Mutating a nanobody against a bacterial tautomerase domain, one variant at a time

The target is a 4-oxalocrotonate tautomerase domain-containing protein from Bacteria, and the sequence used may be one domain of it. The binder is a nanobody, a single antibody domain that makes contact mainly through three loops, CDR1, CDR2 and CDR3. Both chains are numbered sequentially from their first residue.

Target sequence: MPFIHIKSLPFEQPRDISEILQRITEDFSNVSGIDKQHITVTWDLLSAGHYAVAGEVSEFQPESAHPLLVEMLLPDFNSREAIGEYIKAVAESLSRHAQIPINNLFVNCHLARSGQVFDAGEMVHW
Starting nanobody, the first template: QVQLVETGGGLVQPGGSLRLSCTASGFTFSIAVMTWYRQAPGKQRELVAVISGDDSNTNYTDSVRGRFTISRDNTKNMVYLQMNSLKPEDTAVYYCNVLGNNSWGQGTQVTVSS

Computed backbone of the complex, before any changes:
């Protein structure tokens, strides 16, 4: 079960967040081979001014200096190379569909251990 | 769309060997975590083996460890299961899949009988 969580400030030029989430789900499914029904993508809009970088705040999501923050969760059985490709796939998909410069994204991946995930009514093992 | 085709099953005597193959398409095979599952009559499907995309990491259910070997060929988009020292309790339909999916192909029947 991959989990992808996005945080950003509000956009001055509105984005269709629901459409972007759908596109990210599709792009990730095409890369990973995981069915879309097992992919979770969420987007949390921070309140204006509630995001500081180097002590600087902004009311709206700028194109630089305040990267969109992305946290992913993947099974720990994925190789380091695979994790890197999945990170790139999410970054490229988000950049393209949200019209955000690729260099203004921060993507981190956490690894879930076998037997430490409950999903769809079951403990998941690998 | 993910497509998986399992082949190589058959009837063997106890102590025999079989090599199962899985052809995969519709995704970036070379980075996907691939699995073999099996389902015996009247039992739930169970994980047998798992292999990372770069084949550097493998794991097995305890009942097959040391007897079965999972491998892959990323140039051919194929996953294999080498099954040695087969026992009657290994009799099942064997399925390959991407880790995390629950859509299954037809599988391939392995029958171990004297």

The site on the target combines helix and loop. One side has helical N30, V31 and S32, the loop G33, I34 and D35, then helical Q37 and H38. The other has the loop D76, F77, N78 and S79, leading into a helix with E81, A82, E85 and Y86. The chain's last residue, W126, lies at the edge. F77 is the hub: V33, V50, S52, N57 and N59 of the starting nanobody all contact it. The structures and the binding effects are all computed by models, not measured in a laboratory.

What happens when CDR1 and CDR2 change together, with F27N and T58E? In the template, F27 lies against the target's S32 and G33, while T58 only grazes F77. Predicted affinity falls sharply, and the template stays. The model gives no reliable placement for the variant, so new contacts cannot be described. Losing an aromatic side chain or adding a negative charge could each be responsible; the pair cannot be separated.

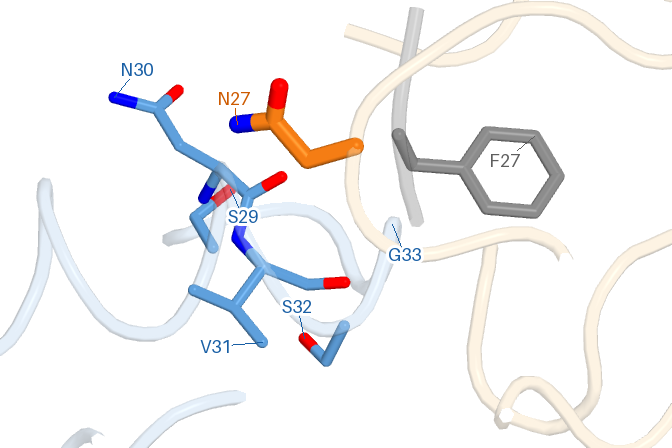
F27N in CDR1, laid onto the earlier design's pose, with the old side chain gray, the new one orange and target residues S29, N30, V31, S32 and G33 blue. Only one of the repeated predictions is pictured each time, with dashes for its possible hydrogen bonds; the discussion ignores those that don't recur across predictions.

Can a larger aromatic side chain at the hub do more than a small polar one? N57 in CDR2 contacts the target's F77, and the mutation is N57Y. Predicted binding is about unchanged, so the template is kept. Y57 touches both F77 and W126, and its side chain hydrogen-bonds to the backbone of W126. L99 also reaches F77, but V50 and S52 lose their contact with F77, and V33 loses N78. The gains and losses probably offset each other.

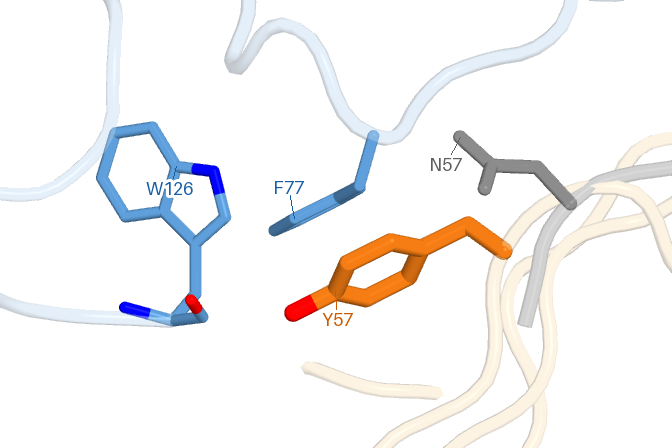
N57Y in CDR2, with target residues F77 and W126.

Does position 27 accept a different ring? The mutation is F27H, alone, replacing the phenylalanine that rests on S32 and G33 of the target. The variant is expected to be a much weaker binder, and F27 remains in the template. Again there is no trustworthy pose to read. Histidine is aromatic but more polar than phenylalanine, which may suit this contact poorly.

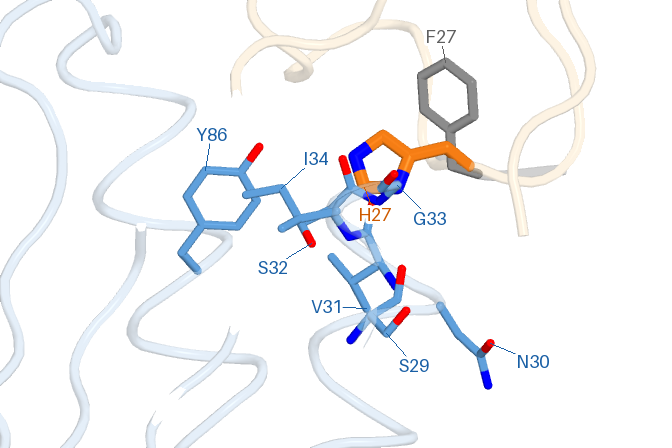
F27H in CDR1, laid onto the earlier design's pose, with target residues S29, N30, V31, S32, G33, I34 and Y86.

What do two small enlargements do around F77? V33I adds one carbon to a CDR1 residue that touches F77 and N78; S52N lengthens a polar CDR2 residue that touches F77. The modelled interface improves greatly, and both mutations enter the template. I33 still lies against F77, though not N78, while the N52 side chain contacts F77 and hydrogen-bonds to its backbone. That added bond is a likely contributor, but this variant cannot divide the credit.

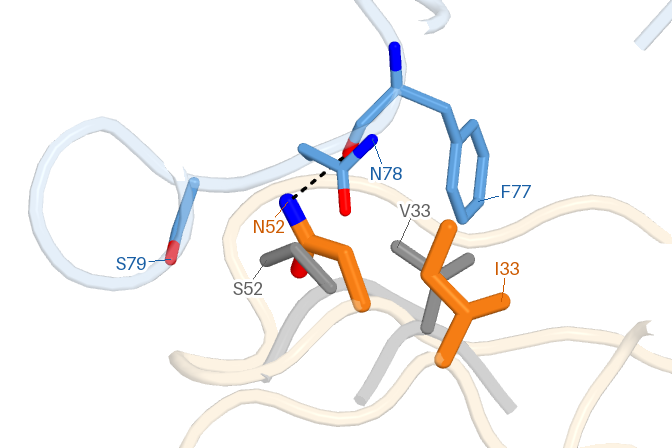
V33I in CDR1 and S52N in CDR2, with target residues F77, N78 and S79.

Is there room for a very large side chain beside these residues? I51 in CDR2 makes only slight contact with the target's F77, and the mutation is I51W. It is predicted to be strongly deleterious, so the template stands. No dependable pose is available for W51. Tryptophan is much bulkier than isoleucine, and crowding is the simplest guess.

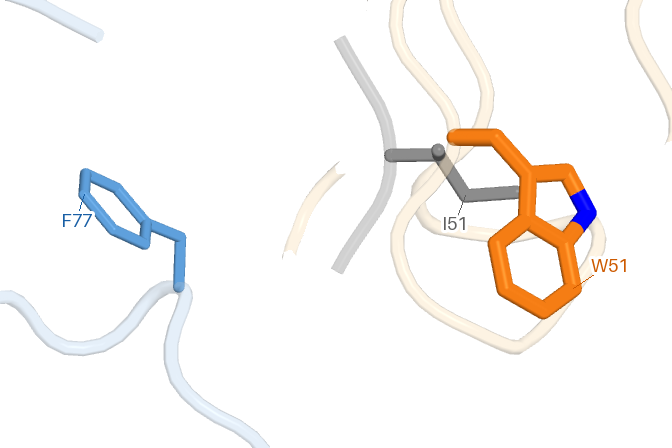
I51W in CDR2, with target residue F77.

How does the hub respond to a ring and a negative charge at once? The mutations are I33F and N57E. I33 lies against the target's F77, and N57 does too, its side chain also hydrogen-bonding to the F77 backbone. Predicted affinity drops steeply, and neither mutation is kept. The variant's pose is unreliable. Phenylalanine's bulk, or a negative charge near the target's acidic D76, might be at fault, but the test does not say which.

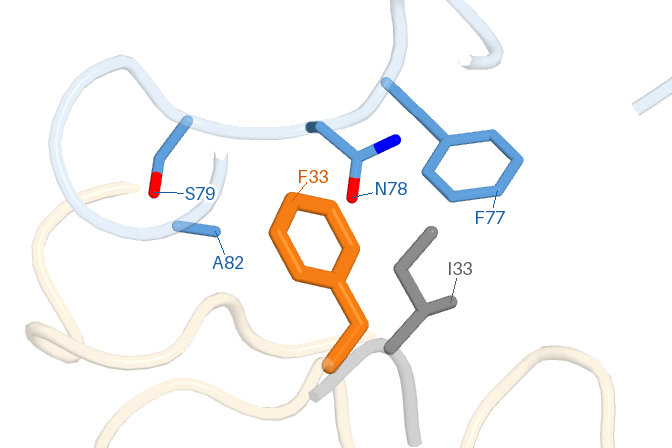
I33F in CDR1, with target residues F77, N78, S79 and A82.

What do two modest swaps, N59T in CDR2 and V98L in CDR3, do together? N59 makes light contact with the target's F77 and W126, and V98 lies against G33. The variant is expected to be a far weaker binder; the template is unchanged. With no reliable placement for either new residue, the contacts do not explain the size of the loss, nor which mutation causes it.

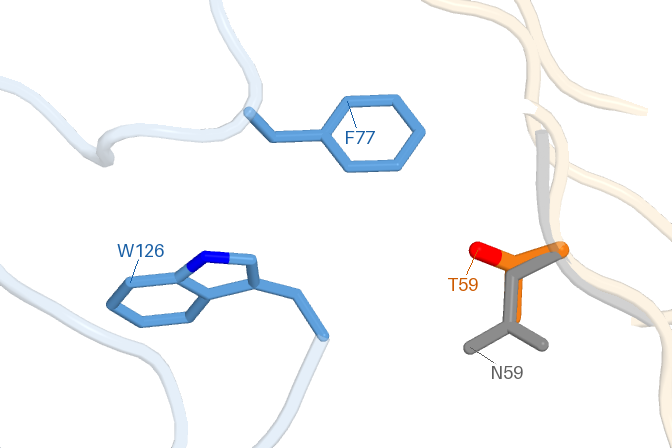
N59T in CDR2, laid onto the earlier design's pose, with target residues F77 and W126.

Would a greasier side chain at position 59 exploit its two aromatic neighbors? The mutation is N59I, replacing the asparagine that lightly touches the target's F77 and W126. Predicted binding is reduced, and N59 stays. Yet I59 lies more firmly against both aromatics, so the contacts do not account for the result.

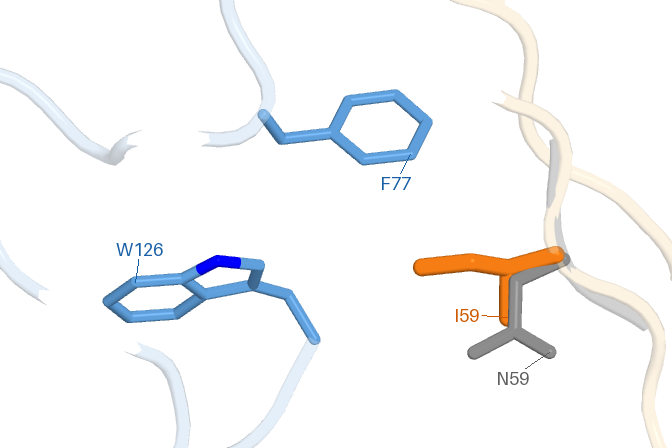
N59I in CDR2, with target residues F77 and W126.

What if a charge is removed from CDR2 while CDR3 gains a side chain? D54L replaces a residue that contacts the target's S79; G100S changes a glycine whose backbone hydrogen-bonds with the backbone of D35. The modelled interface deteriorates badly, and the template keeps both original residues. No confident contacts can be read for the variant. Glycine is uniquely flexible, so a side chain there may disturb the loop, but D54L could equally matter.

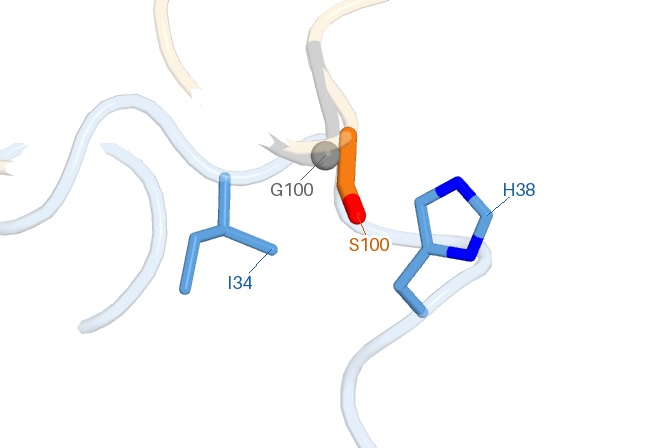
G100S in CDR3, laid onto the earlier design's pose, with target residues I34 and H38.

Can a negative charge be placed close to the target's D35? N102 in CDR3 has slight contact with D35, Q37 and H38, and the mutation is N102D. Predicted affinity rises, and D102 joins the template. Its side chain hydrogen-bonds to Q37 and H38, while its backbone hydrogen-bonds to D35. It also sits near the like charge of D35, a cost that the new hydrogen bonds probably outweigh.

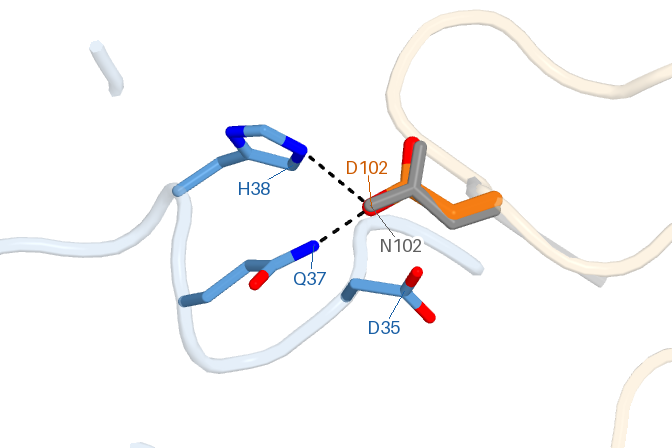
N102D in CDR3, with target residues D35, Q37 and H38.

Does position 52 need a polar side chain? The mutation is N52V, which removes the asparagine whose side chain contacts the target's F77 and hydrogen-bonds to its backbone. Predicted binding is greatly reduced, and N52 is retained. V52 only brushes F77 and S79. L99 gains F77, but V50 and N57 lose it, and D54 loses S79. Valine cannot replace the side-chain hydrogen bond, which likely explains part of the loss.

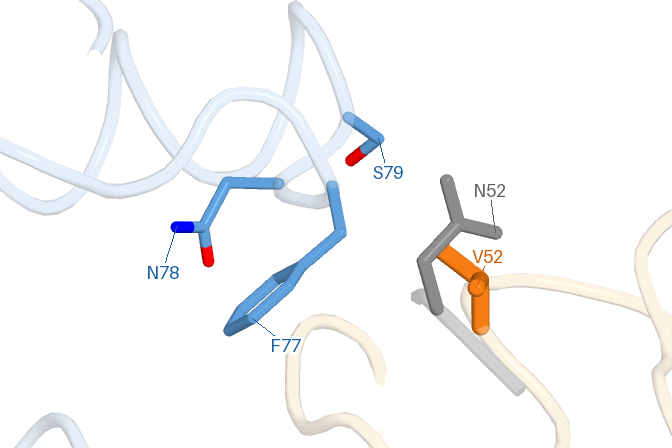
N52V in CDR2, with target residues F77, N78 and S79.

Is a flat ring as good as a branched chain against the second helix? I31 in CDR1 lies against the target's E81, A82, E85 and Y86, and the mutation is I31F. The variant is expected to be a weaker binder, so I31 stays. F31 keeps A82, E85 and Y86 but loses E81, perhaps because the larger ring fits this surface less neatly.

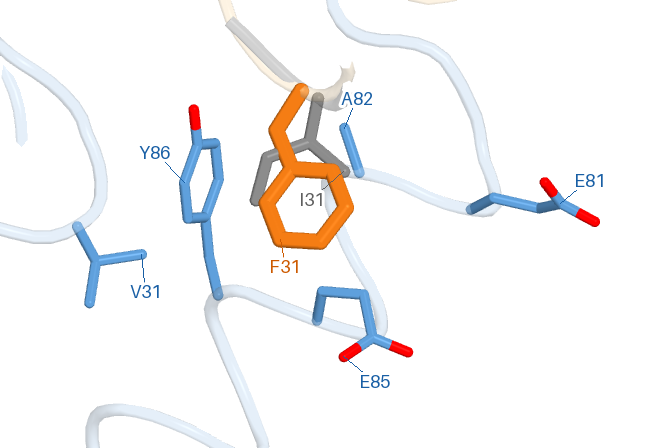
I31F in CDR1, with target residues V31, E81, A82, E85 and Y86.

What does T28 contribute beyond its backbone? T28A is combined with V98T. T28 contacts the target's V31, and both its backbone and its side chain hydrogen-bond to the V31 backbone; V98 lies against G33. The pair is predicted to be deleterious, and the template holds. A28 keeps the backbone bond and the contact with V31 but loses the side-chain bond, while T98 still touches G33. The missing bond is a plausible cause, though V98T may share it.

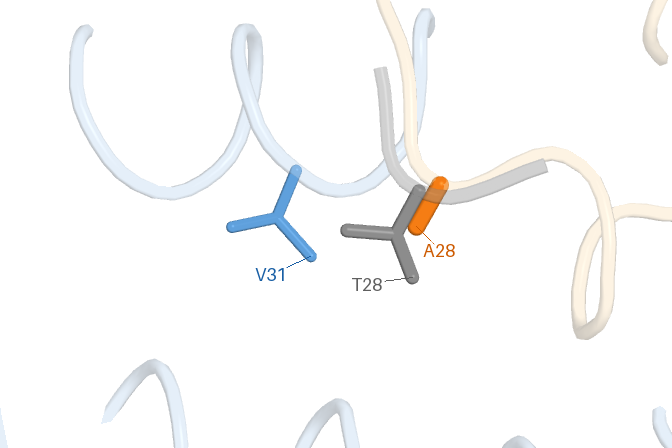
T28A in CDR1, with target residue V31.

And if position 28 keeps its branched shape but not its hydroxyl? T28V comes with N101F in CDR3. T28 has the same bonds and contact with the target's V31 as before, while N101 lightly touches G33 and D35. Predicted affinity falls sharply, and neither mutation is adopted. The pose is not dependable. Valine cannot make the threonine's side-chain bond, and phenylalanine is far bulkier than asparagine; either could be to blame.

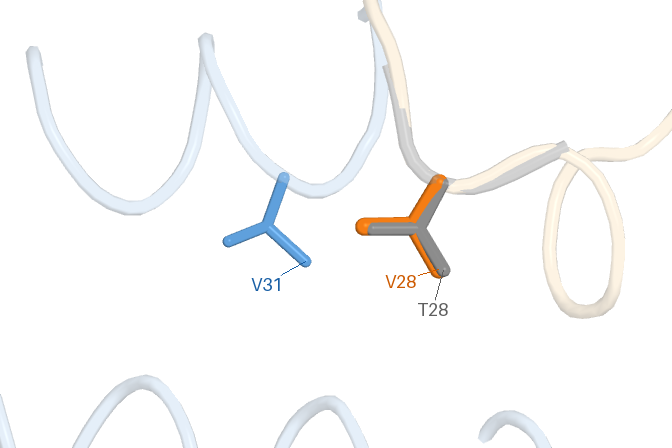
T28V in CDR1, laid onto the earlier design's pose, with target residue V31.

What does a positive charge do at position 57? N57 in CDR2 contacts the target's F77, and the mutation is N57R. The modelled interface improves, and R57 enters the template. Its side chain still lies along F77, and now forms a salt bridge with D76 and a hydrogen bond to the D76 backbone. Elsewhere I31 loses E81, and D54 comes near E81's like charge. Attraction between opposite charges probably drives the gain.

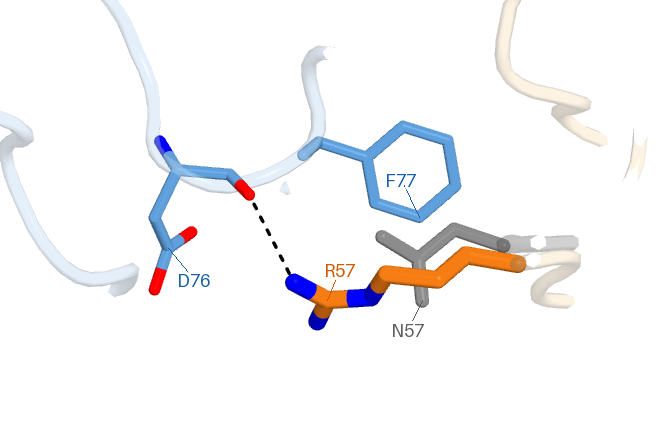
N57R in CDR2, with target residues D76 and F77.

Finally, does position 33 need its greasy bulk? I33 in CDR1 contacts the target's F77 and N78, and the mutation is I33S. Predicted binding is reduced, so I33 remains. S33 keeps F77 but loses N78. I31 regains E81, and D54 moves out of the range of E81's like charge, yet neither shift rescues the variant. Serine's small, polar side chain probably covers too little of this surface.

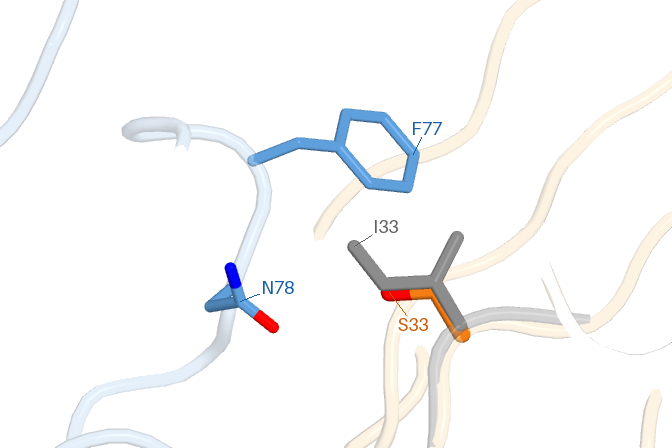
I33S in CDR1, with target residues F77 and N78.

The best design overall is therefore the template carrying V33I, S52N, N57R and N102D, and it is expected to be a far stronger binder than the starting nanobody.

Final nanobody: QVQLVETGGGLVQPGGSLRLSCTASGFTFSIAIMTWYRQAPGKQRELVAVINGDDSRTNYTDSVRGRFTISRDNTKNMVYLQMNSLKPEDTAVYYCNVLGNDSWGQGTQVTVSS

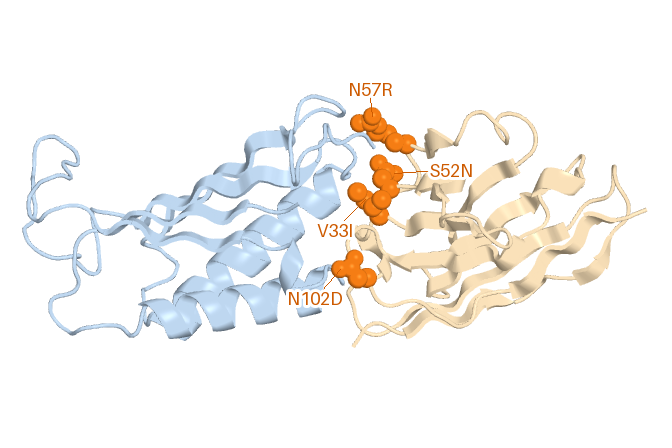
The whole final complex, with the target pale blue, the binder pale orange and the side chains that differ from the start shown as orange spheres.

What does this target want from a binder? Around F77, the predictions favor a mid-sized greasy side chain at position 33: serine is worse there, and phenylalanine fails in company with N57E. They favor asparagine at 52, where its side chain can bond to the F77 backbone and valine does badly. At 57 they favor arginine, which pairs with D76; tyrosine is merely neutral, and glutamate fails alongside I33F. Tryptophan at 51 is best avoided, and N59 is better kept, for reasons the contacts leave open.

On the other side, the predictions favor phenylalanine at 27 against G33, and aspartate at 102, which bonds to Q37 and H38 despite D35 nearby. Isoleucine at 31 suits the helix of A82, E85 and Y86 better than phenylalanine. Threonine at 28 seems worth keeping for its bonds to V31, but alanine and valine were each tried only with a second mutation. The same doubt covers V98, D54 and G100: changes there accompany predicted losses, but none is tested alone. The broad lesson is to match charge and hydrogen bonds to particular target residues, and to be wary of added bulk where the fit is already close.